Student: The target is UPF0102 protein HMPREF9129_1961, from Peptoniphilaceae.

Target sequence: MNNKEFGDYGEQIVTDYLVSKGCKILDRNYRANGTEIDIICLDKNIIVFVEVKSRRSKKFGNAFEAVDERKIKNIIKTSMNYLIKYDYTHLQVRFDVVEYYSTGEINHIENAFEVV

Starting minibinder: MRRKVSPEEFRALVRRLRRAEGDPAAKVEVLREVAEQLADAEGLRLTPEEIDEASSKLLNAYVDLKFSGEPLDEEAAARILAGLLDLAEIRARR

Modelled complex:
């Protein structure tokens, strides 16, 4: 499985996982301002912007990869522009990271970063 | 920028953004209202889509400021408002 196929597969697995948790999928691969949000979903009255990380290995226990502040900033910009565009300004907002490992393991980190 | 922010407008903006801390939806509403007020002050009749574009530009400037680590003060609010492109230019793209 090449990297594109692995990423697409992981994103689908995470989508199915979120649906199984009761989330309603609003959008996938939403792109604006050169940044993509992998999954946008509704968890009751909370709009959740989800970053999917597909990993082939847990080598270094994630200590190797630090949180990318530039990526976080761009996700926040794109997500808030989504709120403007679709007028979701009345919902609470959350940012999640869902890691998918080639072993099949999912690690769901709710409120992975705060939006100021 | 054709218009400078008055001290009162600046302080009101800072207070509103501080009240919306931790609430992205509330911040979007504040910036959308500011964009509408600036358009009115310049005598521009912008469509809802043009207001959204102006709001997006203000929002982007605000997010850049927050990630810079700078305090949200009068100079920072002036920079947020300066991030707004000439509103006449937004309308001219129509």
């Amino acid at each position: 499985m090449n990297n594109k196929e692995f990423g697409d597969y992981g994103e689908q697995i995470v989508t199915d996982y979120l649906v199984s948790k009761g989330c309603k999928i609003l959008d996938r691969n939403y792109r604006a301002n050169g940044t993509e949000i992998d999954i946008i979903c509704l968890d009751k009255n909370i709009i959740v912007f989800v970053e999917v990380k597909s990993r082939r290995s847990k080598k270094f226990g994630n200590a190797f990869e630090a949180v990318d502040e530039r990526k976080i900033k761009n996700i926040i910009k794109t997500s808030m522009n989504y709120l403007i565009k679709y007028d979701y300004t009345h919902l609470q907002v959350r940012f999640d990271v869902v890691e998918y490992y080639s072993t099949g393991e999912i690690n769901h980190i709710e409120n992975a970063f705060e939006v100021v | 920028m054709r218009r400078k922010v008055s001290p009162e407008e600046f302080r009101a903006l800072v207070r509103r953004l501080r009240r919306a801390e931790g609430d992205p939806a509330a911040k979007v509403e504040v910036l959308r209202e500011v964009a509408e007020q600036l358009a009115d002050a310049e005598g521009l009749r912008l469509t809802p889509e043009e207001i959204d574009e102006a709001s997006s530009k203000l929002l982007n400037a605000y997010v850049d400021l927050k990630f810079s680590g700078e305090p949200l003060d009068e100079e920072a609010a002036a920079r947020i408002l300066a991030g707004l492109l000439d509103l006449a230019e937004i309308r001219a793209r129509r």

All structures and binding effects here are predicted by a model, not measured in a laboratory.

What happens in the first trial, with the binder change A82G?

Tutor: It is predicted to bind more tightly and becomes the running best. Position 82 is in helix 4, where neither alanine nor glycine steadily touches the target. Elsewhere, binder E29 loses its packing against target T89, and binder K66 against target V116. The contacts do not explain the gain.

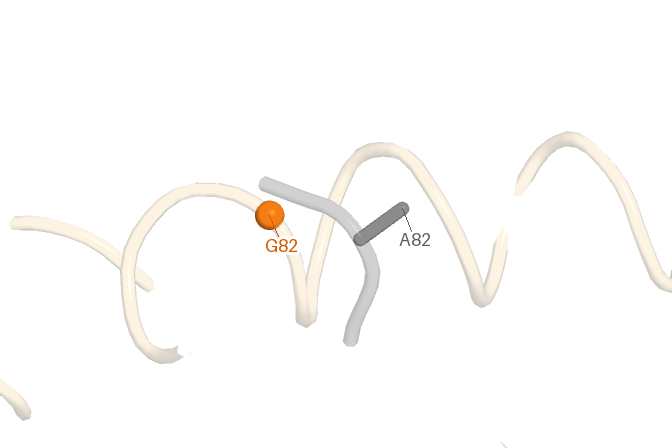
Close-up of A82G, old side chain gray and new orange, with no target residue (blue in other close-ups) near enough to draw. Each close-up shows one of several predicted models, with close polar atoms joined by dashes; a bond that most other predictions lack is treated as absent in the text.

Student: Keeping G82, what about N60E in helix 3?

Tutor: The predicted effect is strongly negative. N60 rests against target K77, and with glutamate the binder has no reliable placement. A nearby lysine is evidently not enough to make an acid suitable.

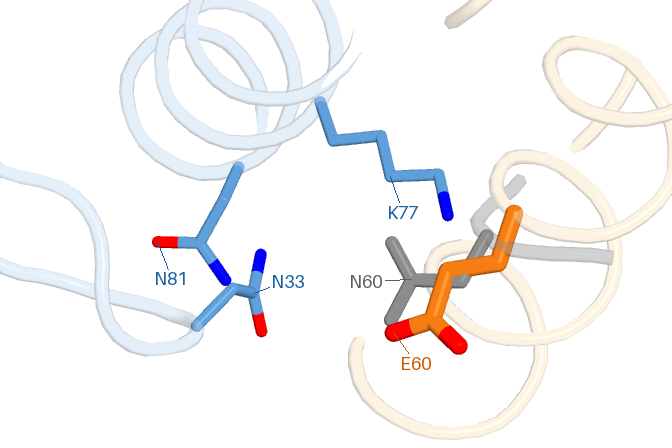
N60E with target N33, K77 and N81.

Student: And D52V, in the same helix?

Tutor: It comes out behind in the prediction. Both side chains touch target I84, but binder R32 loses its hydrogen bond to that residue's backbone. This loss may outweigh any benefit from giving isoleucine a nonpolar partner.

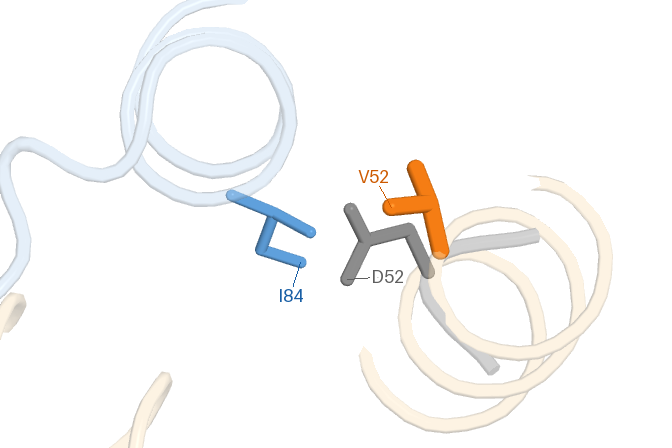
D52V beside target I84.

Student: How does V28Y in helix 2 fare?

Tutor: It is predicted to bind far more weakly. V28 nestles among target M80, I84 and T89, while the tyrosine variant has no dependable bound arrangement. The large ring probably overfills a space suited to a small hydrophobic group.

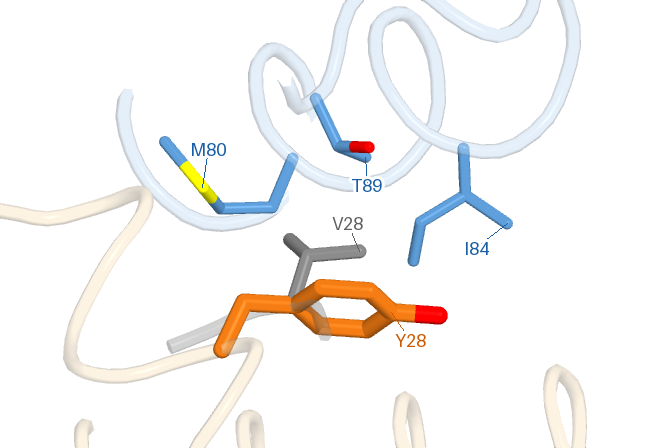
V28Y among target M80, I84 and T89.

Student: What does V63Q do in helix 3?

Tutor: It falls far behind in the prediction. V63 lies against target K73, I76 and K77, and with glutamine the docking becomes uncertain. Lysines have long hydrocarbon stems, so this patch may be greasier than its charges suggest, and a poor home for an amide.

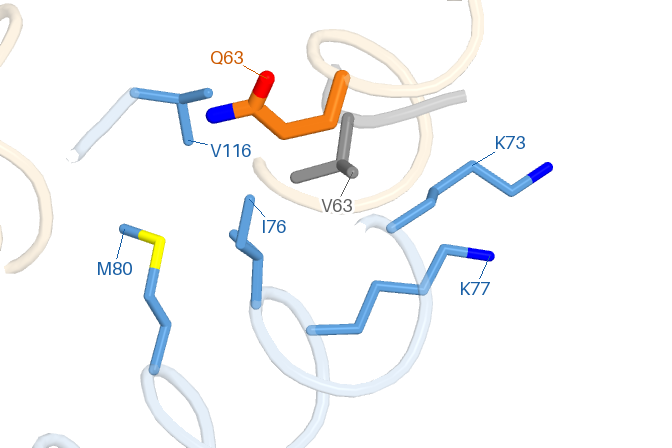
V63Q laid onto the earlier design's pose, with target K73, I76, K77, M80 and V116.

Student: What about E29R in helix 2?

Tutor: This variant is predicted to bind much more tightly and becomes the running best. Glutamate only grazes target T89. Arginine packs against target T89 and H90 and hydrogen-bonds to the T89 backbone. Its reach and its ability to donate hydrogen bonds, which a carboxylate lacks, likely account for the gain.

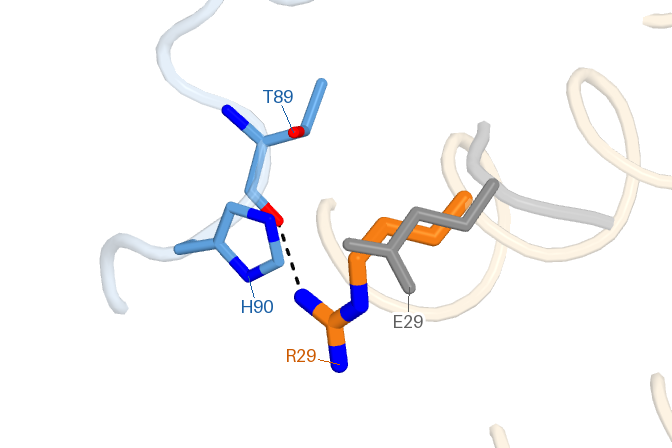
E29R with target T89 and H90.

Student: With G82 and R29 in place, what does F67E do?

Tutor: Its predicted effect is large and negative. F67, in helix 3, spreads across target E69, I72, K73, I76 and V116. Glutamate leaves the binder without a trustworthy placement, plausibly because it removes a broad nonpolar face and brings a like charge near target E69.

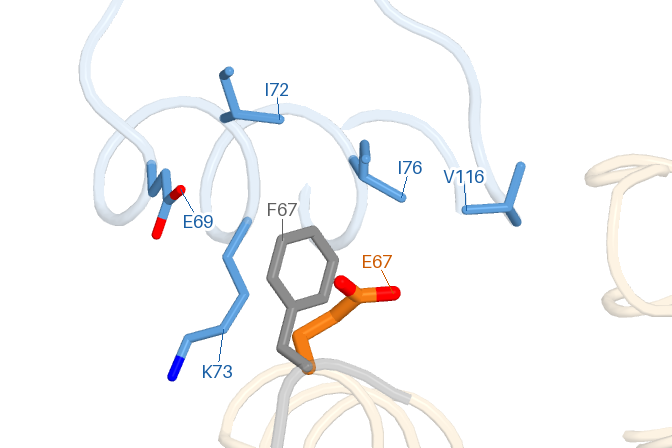
F67E with target E69, I72, K73, I76 and V116.

Student: And F67I?

Tutor: It too is predicted to bind far more weakly, again with no reliable docking. Hydrophobicity alone seems insufficient. Both changes suggest that covering this patch takes the size and flat shape of the ring.

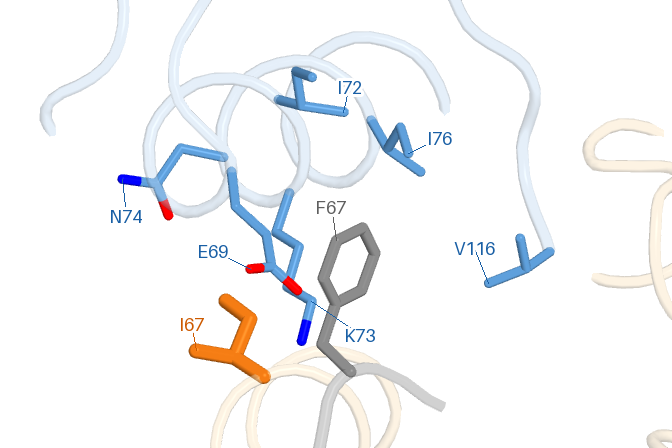
F67I with target E69, I72, K73, N74, I76 and V116.

Student: How about P24V in helix 2?

Tutor: The prediction puts it behind the running best. Valine keeps proline's contacts with target M80, V93 and V115, but packing shifts along helix 3. Hydrogen bonds also vanish from binder R32 to the target I84 backbone and from binder N60 to target N81. Proline may help seat the whole binder.

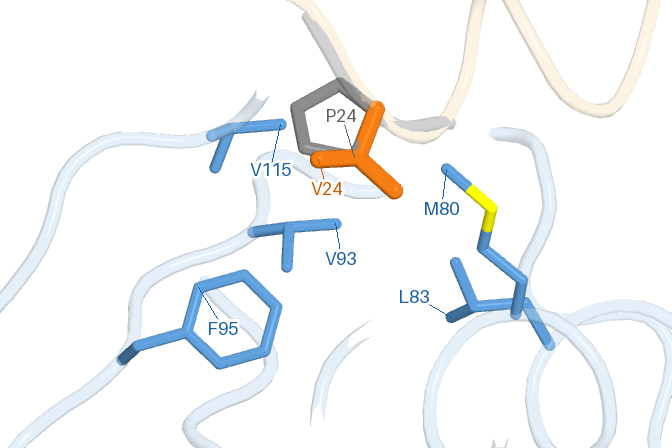
P24V with target M80, L83, V93, F95 and V115.

Student: Next door, what happens with A25I?

Tutor: It is predicted to bind more weakly. Alanine touches target T89, whereas isoleucine reaches target L83, Y88, L91 and V93. However, binder V28 loses target M80 and T89, and binder R29 loses its backbone hydrogen bond. The larger side chain seems to gain contacts at its neighbours' expense.

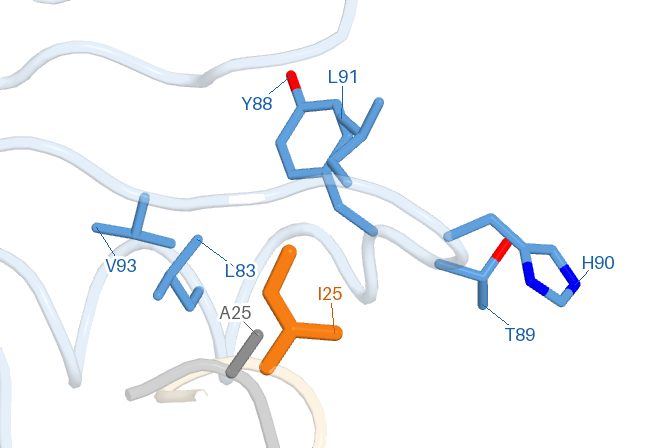
A25I with target L83, Y88, T89, H90, L91 and V93.

Student: Back in helix 3, what about N60H?

Tutor: The predicted effect is negative. In the running best, N60 touches target K77 and hydrogen-bonds to target N81. Histidine does both and also reaches target N33, but binder P24 loses target M80, and binder L59 trades target N81 for I84. Accommodating the ring may disturb the wider fit.

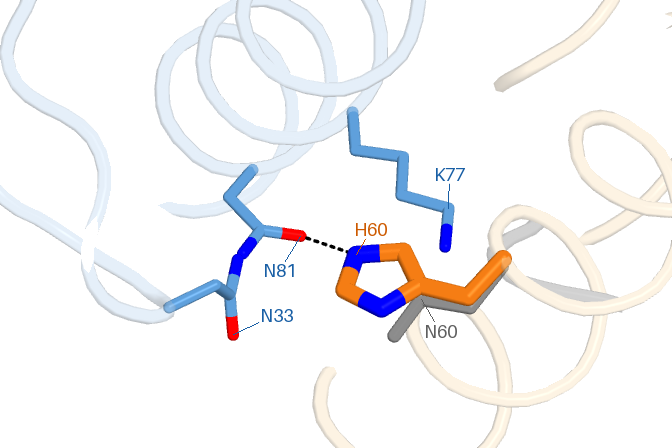
N60H with target N33, K77 and N81.

Student: What comes of L85A, in a binder loop?

Tutor: It comes out about level in the prediction, so L85 stays. Neither residue has a lasting contact with the target. Binder N60 stops touching target K77, at no evident cost.

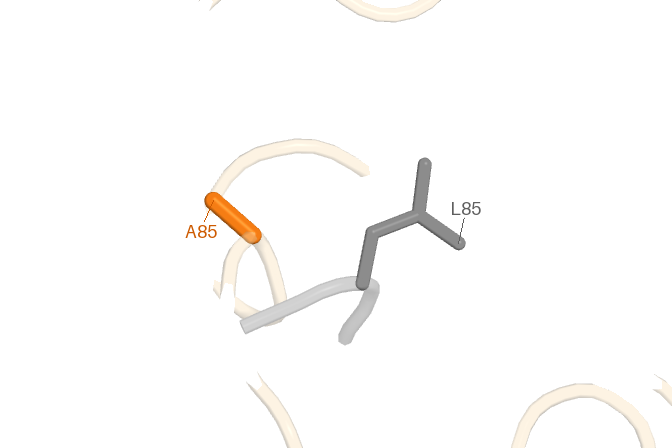
L85A, with no target residue close enough to be drawn.

Student: And K27I in helix 2?

Tutor: It comes out ahead in the prediction and is the new running best. Lysine only brushes target M80, V115 and V116, while isoleucine settles against M80. A compact hydrophobic side chain probably suits methionine better than a flexible, charged one.

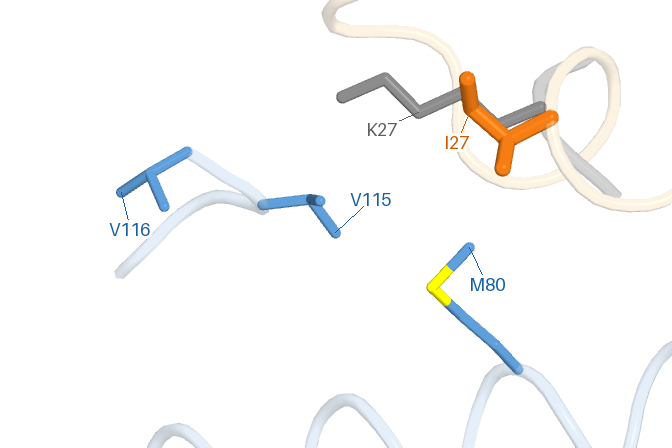
K27I with target M80, V115 and V116.

Student: Carrying I27 forward too, what does R32E do?

Tutor: That variant is predicted to bind much more weakly. From helix 2, R32 forms a salt bridge with target D87 and a hydrogen bond to the target I84 backbone. Glutamate can replace neither and would likely repel D87, which may be why no dependable complex emerges.

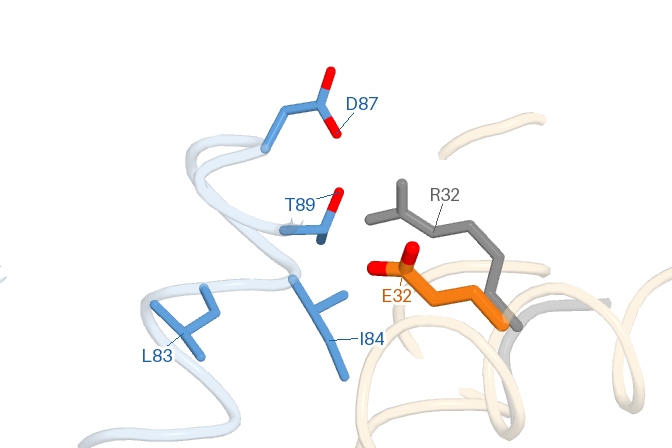
R32E laid onto the earlier design's pose, with target L83, I84, D87 and T89.

Student: How does R29P compare?

Tutor: It lands far behind in the prediction. Proline still touches target T89 but gives up the hydrogen bond and the contact with target H90. Binder P24, A25 and I27 also lose packing. Lacking a backbone NH, proline may distort helix 2 at this position.

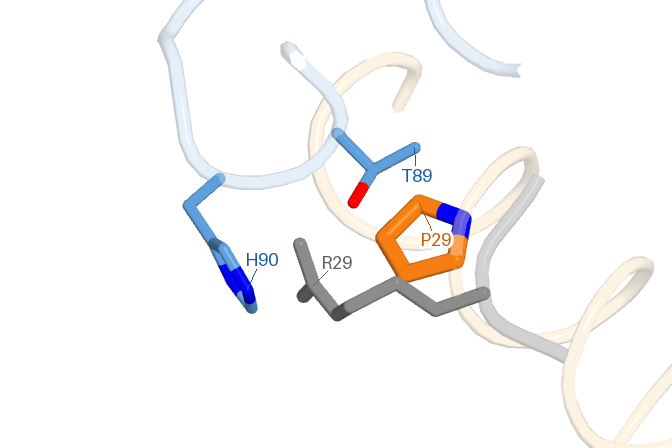
R29P with target T89 and H90.

Student: What about N60Q?

Tutor: Its predicted effect is negative. Glutamine stays against target K77 but drops the hydrogen bond to target N81. Binder V63 also loses target I76, and binder D64 its salt bridge with target K77. All the replacements tried here are larger than asparagine, which suggests that its short reach matters.

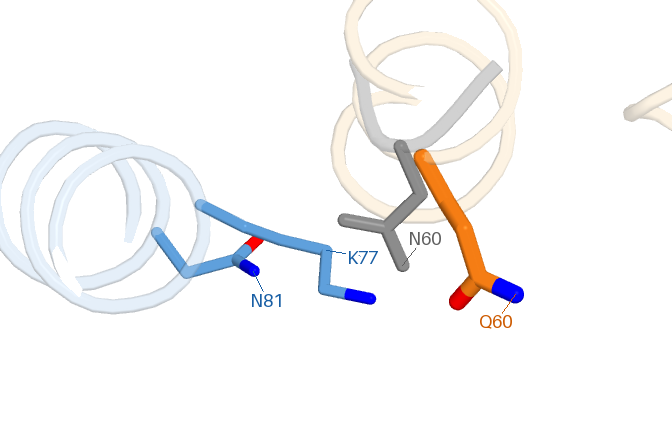
N60Q with target K77 and N81.

Student: And I27V?

Tutor: Predicted binding is essentially unchanged, and I27 stays. Valine also sits against target M80, although binder V28 loses touch with target L83. Either branched hydrophobic residue appears to serve.

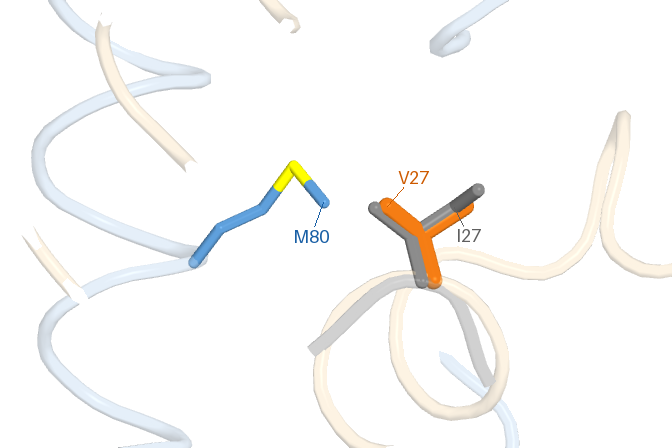
I27V beside target M80.

Student: What happens with P24H?

Tutor: It is predicted to bind more weakly. Histidine retains target M80, V93 and V115, adds F95 and hydrogen-bonds to target S79. Helix 3 gains some packing too. Yet binder V28 loses target L83 and T89, and binder R32 loses its backbone hydrogen bond, as with P24V. The fit further along helix 2 seems to matter more than these additions.

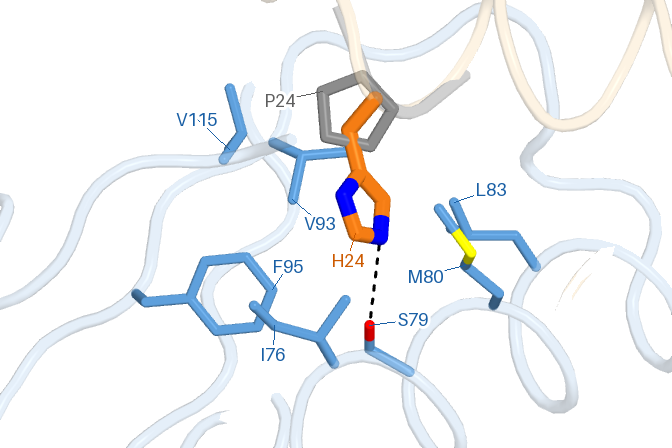
P24H with target I76, S79, M80, L83, V93, F95 and V115.

Student: Which design is best overall?

Tutor: The one carrying K27I/E29R/A82G. It is predicted to bind far more tightly than the start, and its interface is modelled with confidence.

Its sequence: MRRKVSPEEFRALVRRLRRAEGDPAAIVRVLREVAEQLADAEGLRLTPEEIDEASSKLLNAYVDLKFSGEPLDEEAAARILGGLLDLAEIRARR

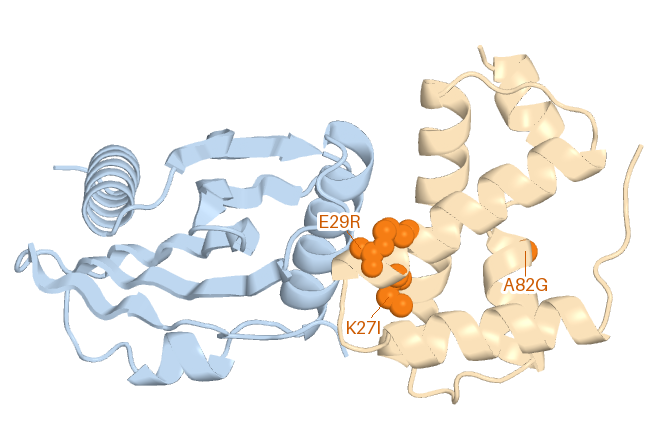
The whole final complex, target pale blue and binder pale orange, with side chains that differ from the start as orange spheres.

Student: So what does this target want from a binder?

Tutor: The predictions favor closely fitted nonpolar side chains on helices 2 and 3, supported by well-placed polar ones. On helix 2, that means proline at 24, a small residue at 25, isoleucine or valine at 27 and valine at 28, covering the target surface around M80, I84, T89 and V93. Arginines at 29 and 32 hydrogen-bond to the target backbone, and the latter also pairs with target D87.

On helix 3, they favor aspartate over valine at 52, asparagine at 60 for target N81, valine at 63 against target I76 and K77, and phenylalanine at 67 over target I72, K73 and I76. Binder D64 pairs with target K73 and K77, though no trial changes it.

They disfavor glutamate at 32, 60 or 67, a polar amide at 63, extra bulk at 25, 28 or 60, proline at 29 and loss of the ring at 67. Added contacts tend not to help predicted binding when they cost the hydrogen bonds and packing already in place.